Student: The target is a PIN domain-containing protein from Piscirickettsiaceae: MYLLDTNVIYELRRVKPHGAVVEWIQGVEDHQLFISAVSLGEIQAGIELTRQQDPQMAKEIEAWLNRVAESYNILALDGKVFRQWAKLMHGTSNTLYEDAMIAATEKVHRLTVVTRNVADFKTLEVDWLNPFDGTRSE

The starting nanobody, numbered sequentially like the target, is: QVQLQESGGGLVQPGGSLRLSCAASGSISNYNGMGWYRQAPGKQREPVAISYPLAPDNYAEPVKGRFTISRDNAQNKVYLQMNSLKPEDTAVYYCWLLYGIRGRESWGQGTQVTVSS

In silico complex, binder last:
């Protein structure tokens, strides 16, 4: 069971996505793919930045995000996840707020975080997989 | 707090080229926007080139066709290739990053670019 980090979701929208990422996701069954509500929020924040510069492009990206939200298993930040997040954030830099929310979701639901950002998730001691190079946690 | 460090500024003659580099002090894989601003003497800081994760790169009109932003995802670096430089491009150039749901900003310290005979 896999929890996609935001950078992997970004890659799947690119005009020419990394071939290893495409091959990996095509080998995984749909019921095994999860997205956190945190990632939806991060993407929406970027859409609002784009809207200031190009409202029509923002509409296109937003339509795509709506389809992603309908197509994937979406995990909310419920009380159990948010309490786990608070434990992880104790003594941790505020730059990791969103990564720690992803990590808390992984720990509560016993998932594997799929990400290019291995360094932050090593620090948070989660199970991770990097689909760009095929490496994973032990 | 993500820290940004620019390099590559300097003195160049009109028509010359420079390549600016910006290194981030941590992983920034989930950014909302990343790129370059500049501030000429007596002017407000202005956007030059911005890379977005889900939208095309955006360039200020005076630099279109002359400047190119690029990114090295593996090394968390962003670059600005500046060609056909003009005296009007003289400014302090700042690396900029916007990230997180609440729109956190990081700025570099700036690097001076001077275009003069």
């Amino acid at each position: 069971m896999y929890l996609l980090d935001t950078n992997v979701i970004y890659e799947l929208r690119r005009v020419k996505p990394h071939g290893a990422v495409v091959e990996w996701i095509q080998g995984v069954e749909d019921h095994q793919l999860f997205i956190s509500a945190v990632s939806l929020g991060e993407i929406q924040a970027g859409i609002e930045l784009t809207r200031q510069q190009d409202p029509q492009m923002a509409k296109e990206i937003e339509a795509w995000l709506n389809r992603v939200a309908e197509s994937y298993n979406i995990l909310a930040l419920d009380g159990k996840v948010f309490r786990q997040w608070a434990k992880l954030m104790h003594g941790t830099s505020n730059t990791l707020y969103e990564d720690a929310m992803i990590a808390a979701t992984e720990k509560v639901h016993r998932l594997t975080v799929v990400t290019r950002n291995v360094a932050d998730f090593k620090t948070l001691e989660v199970d991770w997989l990097n689909p760009f190079d095929g490496t994973r946690s032990e | 707090q993500v820290q940004l460090q620019e390099s590559g500024g300097g003195l160049v003659q009109p028509g010359g080229s420079l390549r600016l580099s910006c290194a981030a002090s941590g992983s920034i894989s989930n950014y909302n926007g990343m790129g370059w601003y500049r501030q000429a003497p007596g002017k407000q800081r202005e956007p030059v080139a911005i890379s977005y994760p889900l939208a095309p790169d955006n360039y200020a009109e005076p630099v279109k066709g002359r400047f190119t932003i690029s990114r090295d995802n593996a090394q968390n670096k962003v670059y600005l290739q500046m060609n056909s430089l003009k005296p009007e491009d003289t400014a302090v150039y700042y690396c900029w990053l916007l990230y997180g749901i609440r729109g956190r900003e990081s700025w570099g310290q700036g690097t001076q670019v001077t275009v003069s005979s």

Tutor: Every structure and effect on binding here is a model's prediction, with nothing measured.

Student: What does Asn32Leu + Asn58Glu do to the binder?

Tutor: It is expected to hurt. Asn32 in CDR1 hydrogen-bonds to the backbone of target Glu42 and rests against Ala45 and Gly46, while Asn58 in CDR2 only grazes target Gln53. Leucine's side chain cannot make that bond, but the mutant has no reliable pose, and either change could be responsible.

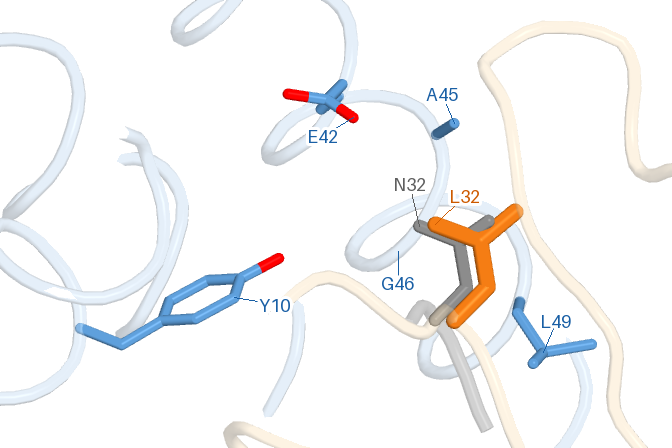
Asn32Leu is shown with the old side chain gray, the new one orange, and target residues, including Glu42, Ala45 and Gly46, blue. Dashes in these pictures mark polar contacts in a single prediction; the description keeps to bonds found in a majority of the models.

Student: And Pro53Phe + Gly100Tyr?

Tutor: A large predicted loss. Pro53 in CDR2 lies against target Tyr10, and Gly100 in CDR3 brushes target Ala45 and Glu98. The mutant cannot be placed with confidence, perhaps because one or both aromatic rings lack room.

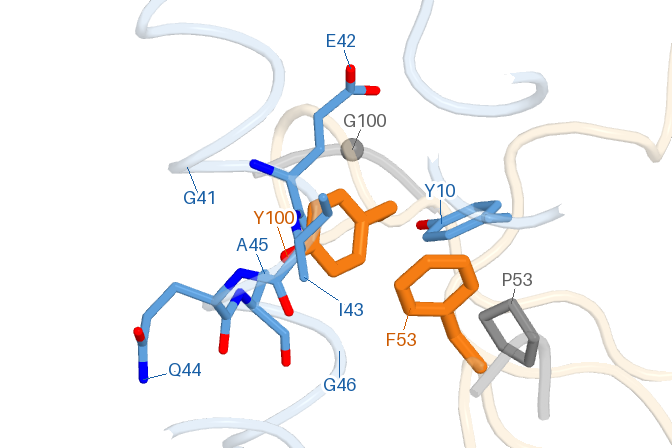
Pro53Phe + Gly100Tyr is laid onto the baseline's pose near target Tyr10, Glu42 and Ala45.

Student: What about Ile101Tyr?

Tutor: That is expected to hurt badly. In CDR3, Ile101 fits against target Gly41, Glu42 and Glu98, and its backbone hydrogen-bonds to Glu98. Tyrosine leaves no convincing pose, suggesting that its long, rigid side chain fits poorly here.

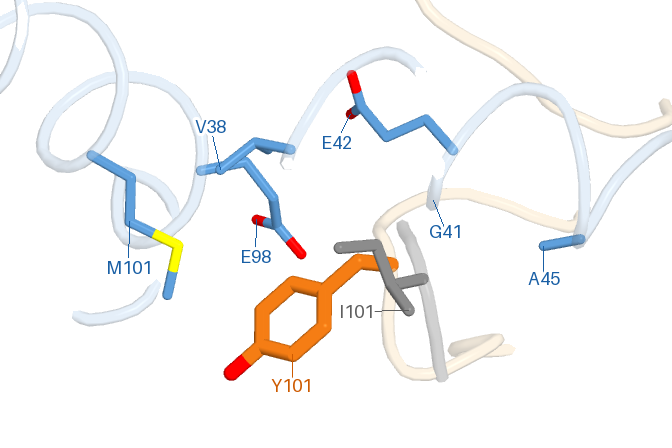
Ile101Tyr appears with target Gly41, Glu42 and Glu98.

Student: How does Leu54Ala fare?

Tutor: The predicted loss is large. Leu54 in CDR2 nestles among target Tyr10, Arg13, Ile61 and Trp64. Alanine probably leaves this largely hydrophobic patch unfilled, and no dependable pose emerges.

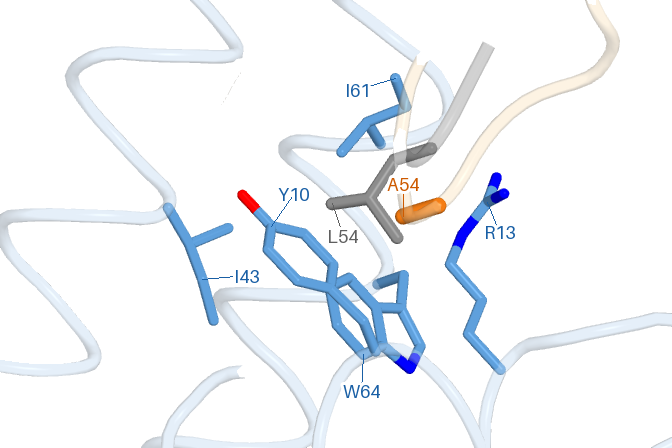
Leu54Ala is drawn among target Tyr10, Arg13, Ile61 and Trp64.

Student: And Asn30Leu + Tyr52Phe?

Tutor: The pair is expected to hurt greatly. Asn30 in CDR1 hydrogen-bonds to target Asp5 and Asn7, including the latter's backbone, while Tyr52 in CDR2 leans on target Leu49. The mutant's placement is uncertain. Losing the amide's bonds is a plausible cause, though the changes are not separated.

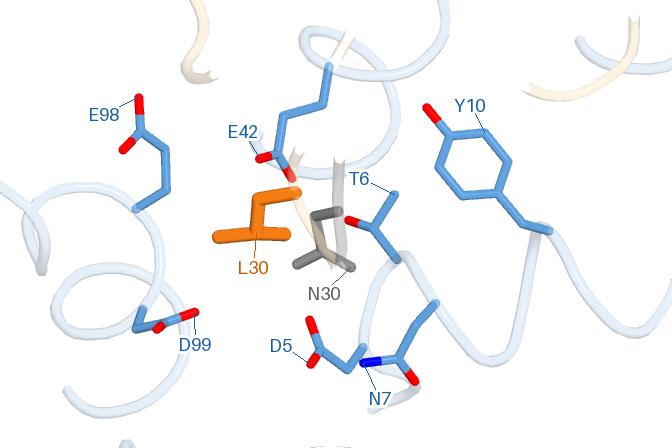
Asn30Leu is shown beside target Asp5, Thr6 and Asn7.

Student: What comes of Pro53Ala + Ile101Leu?

Tutor: A predicted gain, making this the baseline. Ala53 still touches target Tyr10. Leu101 keeps isoleucine's contacts and also reaches target Met101, although binder Arg104 loses its hydrogen bond to the backbone of target Asn94. Leucine's different branching may fit better, but neither change can take the credit alone.

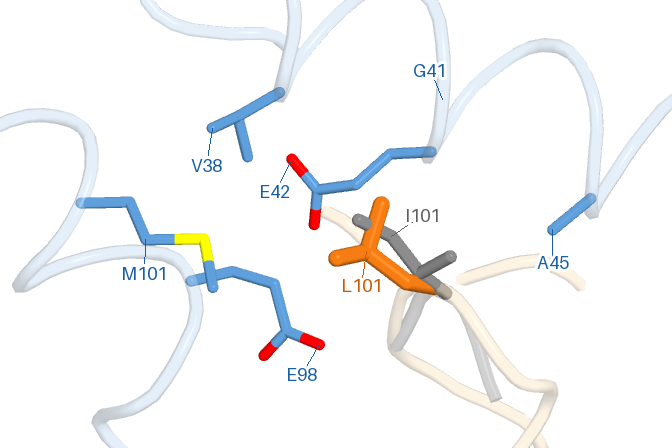
Ile101Leu appears with target Gly41, Glu42, Glu98 and Met101.

Student: How about Gly103Tyr?

Tutor: It is expected to hurt severely. Gly103 in CDR3 has no lasting target contact, and the mutant has no trustworthy pose, so contacts do not explain this. The loop may need glycine's flexibility or small size.

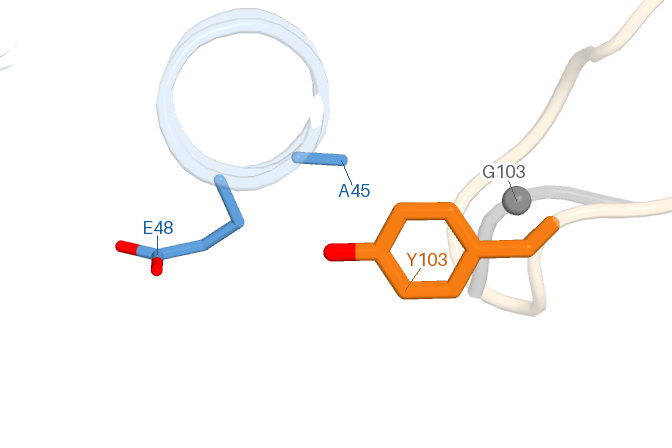
Gly103Tyr is drawn near target Ala45 and Glu48.

Student: And Asn32His + Gly33Leu?

Tutor: This CDR1 pair brings a predicted loss. His32 gives up asparagine's bond and packing and merely skims target Leu49. Leu33 presses on target Leu49 and Gln53, where glycine hardly reached Leu49. The binder shifts, and its Asn30, Tyr31 and Tyr52 gain packing on target Tyr10, Glu42 and Thr50, respectively. However, its Ser27 and Asn30 lose hydrogen bonds to target Asn117 and Asp5, and its Ser29 comes off target Asn7. The new packing apparently cannot compensate.

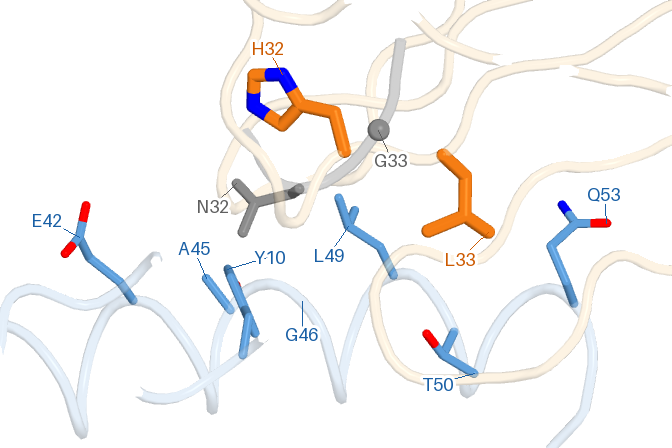
Asn32His + Gly33Leu is shown with target Glu42, Gly46, Leu49 and Gln53.

Student: What does Pro56Leu + Leu98Trp do?

Tutor: It is predicted to be about neutral, so the baseline stays. In CDR2, Leu56 loses proline's contact with target Met57. In CDR3, Trp98 keeps target Leu49 and adds Ala45, while binder Asn32 gains a hydrogen bond to target Tyr10. These effects may cancel.

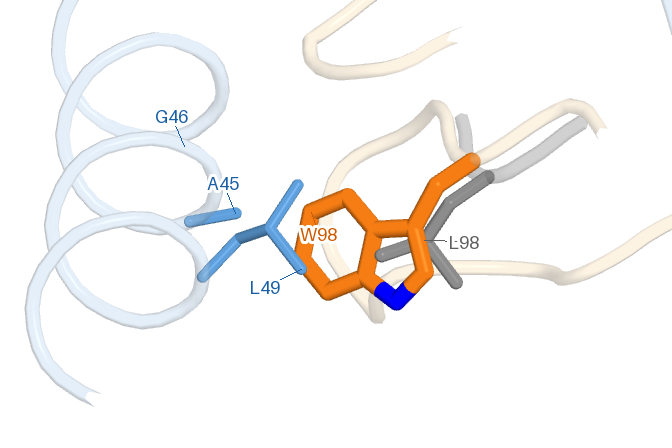
Leu98Trp appears beside target Ala45, Gly46 and Leu49.

Student: And Tyr31Ile + Asn32Arg?

Tutor: A heavy predicted loss. In the baseline, the backbone of CDR1's Tyr31 bonds to target Tyr10, and Asn32 sits against the target helix at Ala45 and Gly46. The mutant finds no credible pose. Arginine's charge may be unwelcome there, or isoleucine may distort the loop.

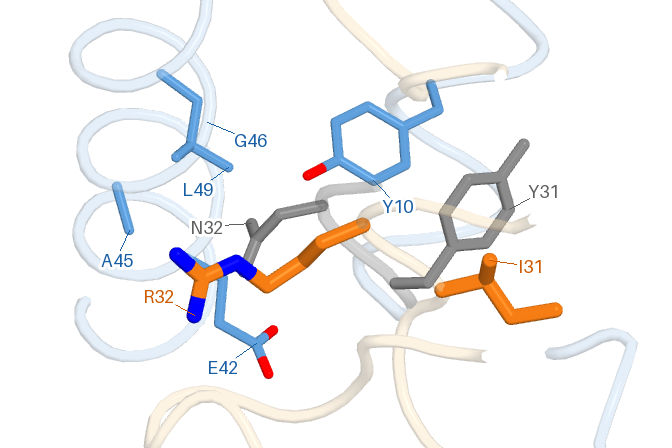
Tyr31Ile + Asn32Arg is drawn with target Tyr10, Glu42, Ala45 and Gly46.

Student: What about Pro56Gly?

Tutor: It is expected to hurt a great deal. Pro56 touches target Met57, and with glycine the pose becomes unreliable. The neutral mutant carrying Leu56 also lacks that contact, so a floppier CDR2 seems the likelier explanation.

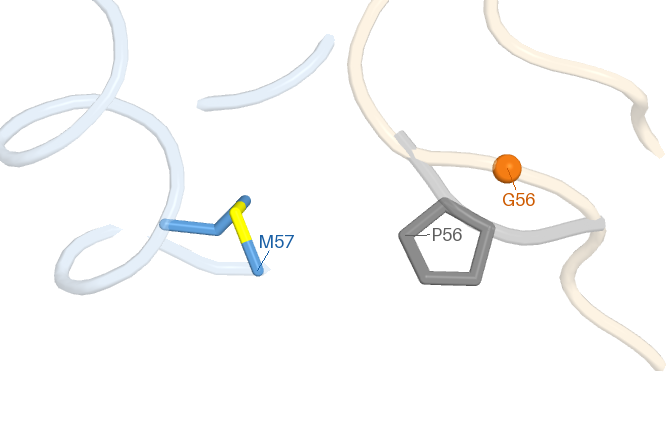
Pro56Gly is shown next to target Met57.

Student: How does Arg102Gly fare?

Tutor: It is expected to help, and it joins the baseline. Neither residue holds a contact with the target, but neighbouring Leu101 now reaches target Val38, and the backbone of binder Asn30 gains a hydrogen bond to target Tyr10. Glycine may act indirectly, letting CDR3 settle more snugly.

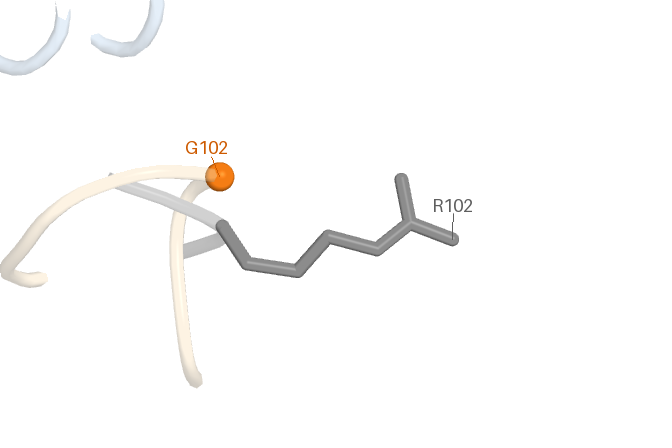
Arg102Gly is shown with no target residue close enough to draw.

Student: And Asn30Gly?

Tutor: That gives a predicted loss. Asn30 hydrogen-bonds to target Asp5, Asn7 and Tyr10 and lies against Thr6, whereas glycine only brushes target Asn7 and Glu42. An amide both donates and accepts hydrogen bonds, which probably suits this polar patch.

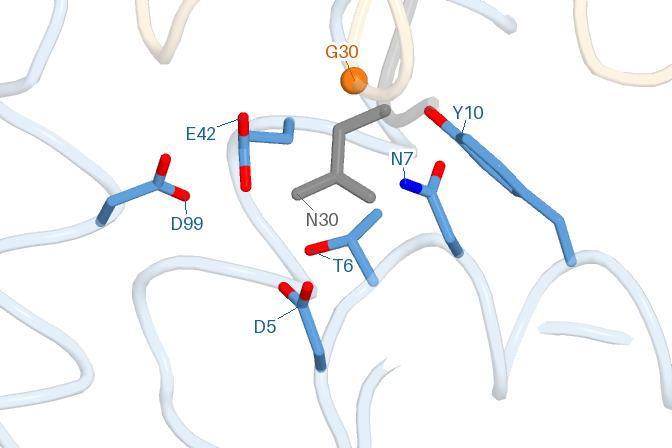
Asn30Gly appears among target Asp5, Thr6, Asn7 and Tyr10.

Student: What comes of Ser27Ala + Leu54Val?

Tutor: Together they are expected to hurt. Ala27 in CDR1 loses serine's hydrogen bond to target Asn117 and just grazes Asp120. Val54 keeps target Tyr10 and Ile61 and bonds to Arg13 through its own backbone, but no longer packs against Arg13 or Trp64. Binder Ser29 also leaves target Asn7, and binder Asn30 loses its bond to Tyr10. Valine may be too short, echoing alanine at 54, though either change could contribute.

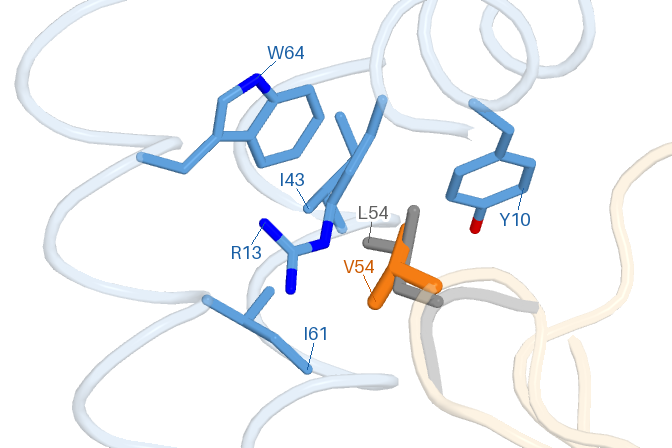
Leu54Val is drawn with target Tyr10, Arg13, Ile61 and Trp64.

Student: How about Gly33Phe?

Tutor: The result is a large predicted loss. The ring lies on target Gly46 and Leu49, where glycine makes little contact, but binder Ser29 loses target Asn7, and binder Asn30 loses target Asp5 and Thr6. As in the Leu33 mutant, bulk here seems to pull CDR1 from its polar partners.

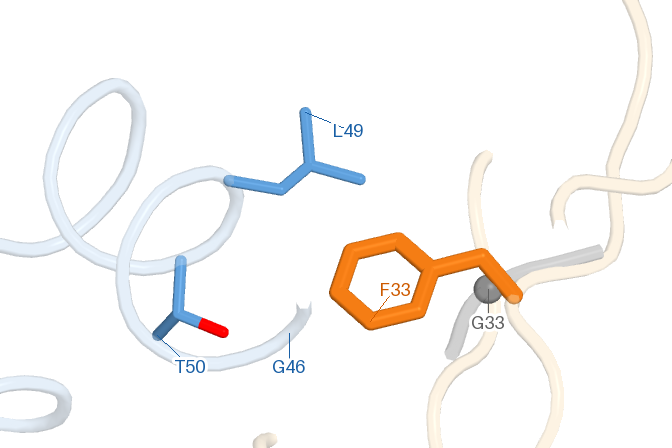
Gly33Phe is shown beside target Gly46, Leu49 and Thr50.

Student: And Asn32Tyr?

Tutor: A predicted gain, and the change is kept. Tyrosine gives up the contacts with target Glu42 and Ala45, keeps Gly46, packs against Tyr10 and hydrogen-bonds to Thr50. Binder Ser29 gains a bond to target Asn7, while binder Ser27 and Tyr31 lose theirs to target Asn117 and Tyr10. A ring tipped with a hydroxyl may span this site in a way leucine, histidine and arginine cannot, though each of those comes paired with another change.

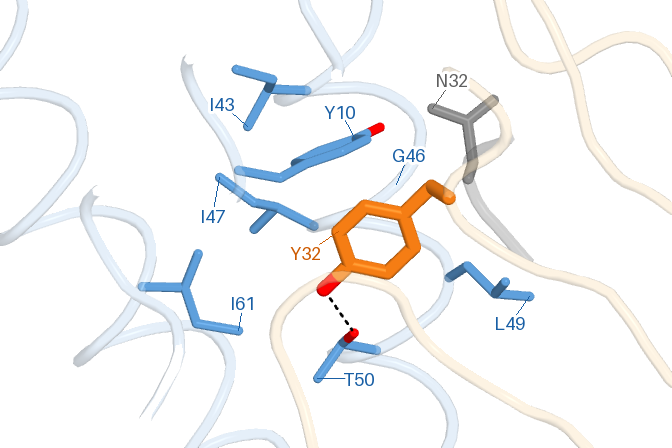
Asn32Tyr appears with target Tyr10, Gly46 and Thr50.

Student: Which design is best overall?

Tutor: The one carrying Asn32Tyr + Pro53Ala + Ile101Leu + Arg102Gly. It shows a large predicted gain over the start, with moderate confidence in its modelled interface: QVQLQESGGGLVQPGGSLRLSCAASGSISNYYGMGWYRQAPGKQREPVAISYALAPDNYAEPVKGRFTISRDNAQNKVYLQMNSLKPEDTAVYYCWLLYGLGGRESWGQGTQVTVSS

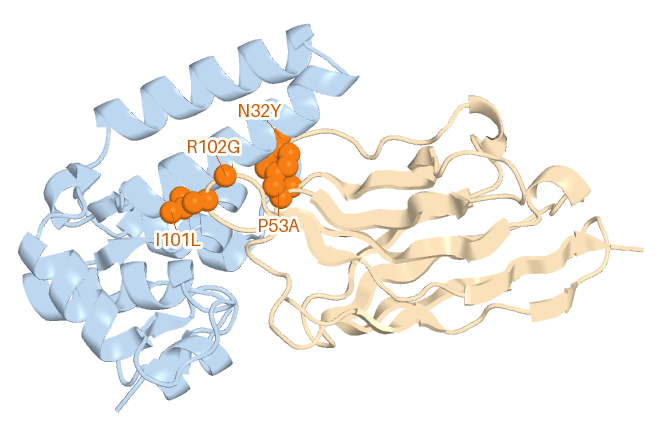
The whole final complex shows the target in pale blue and the binder in pale orange, with side chains that differ from the start as orange spheres.

Student: What does this target want from a binder?

Tutor: In CDR1, the predictions favor an amide at 30 for target Asp5 and Asn7, supported by binder Ser29, and tyrosine at 32 to bridge target Tyr10 and Thr50. In CDR2, they favor leucine at 54, long enough to fill the patch of target Tyr10, Arg13, Ile61 and Trp64, along with a small residue at 53. In CDR3, they favor an aliphatic side chain at 101, against target Val38, Gly41, Glu42, Glu98 and Met101, followed by glycine at 102. The best design also keeps a salt bridge from Arg104 to target Glu98, and its Tyr52, Trp96 and Leu98 gather around target Leu49.

The predictions argue against bulk at 33, tyrosine at 101 or 103, glycine at 56, and trimming the side chains at 30 or 54. They also disfavor extra packing that costs binder Asn30 its hydrogen bond to target Asp5.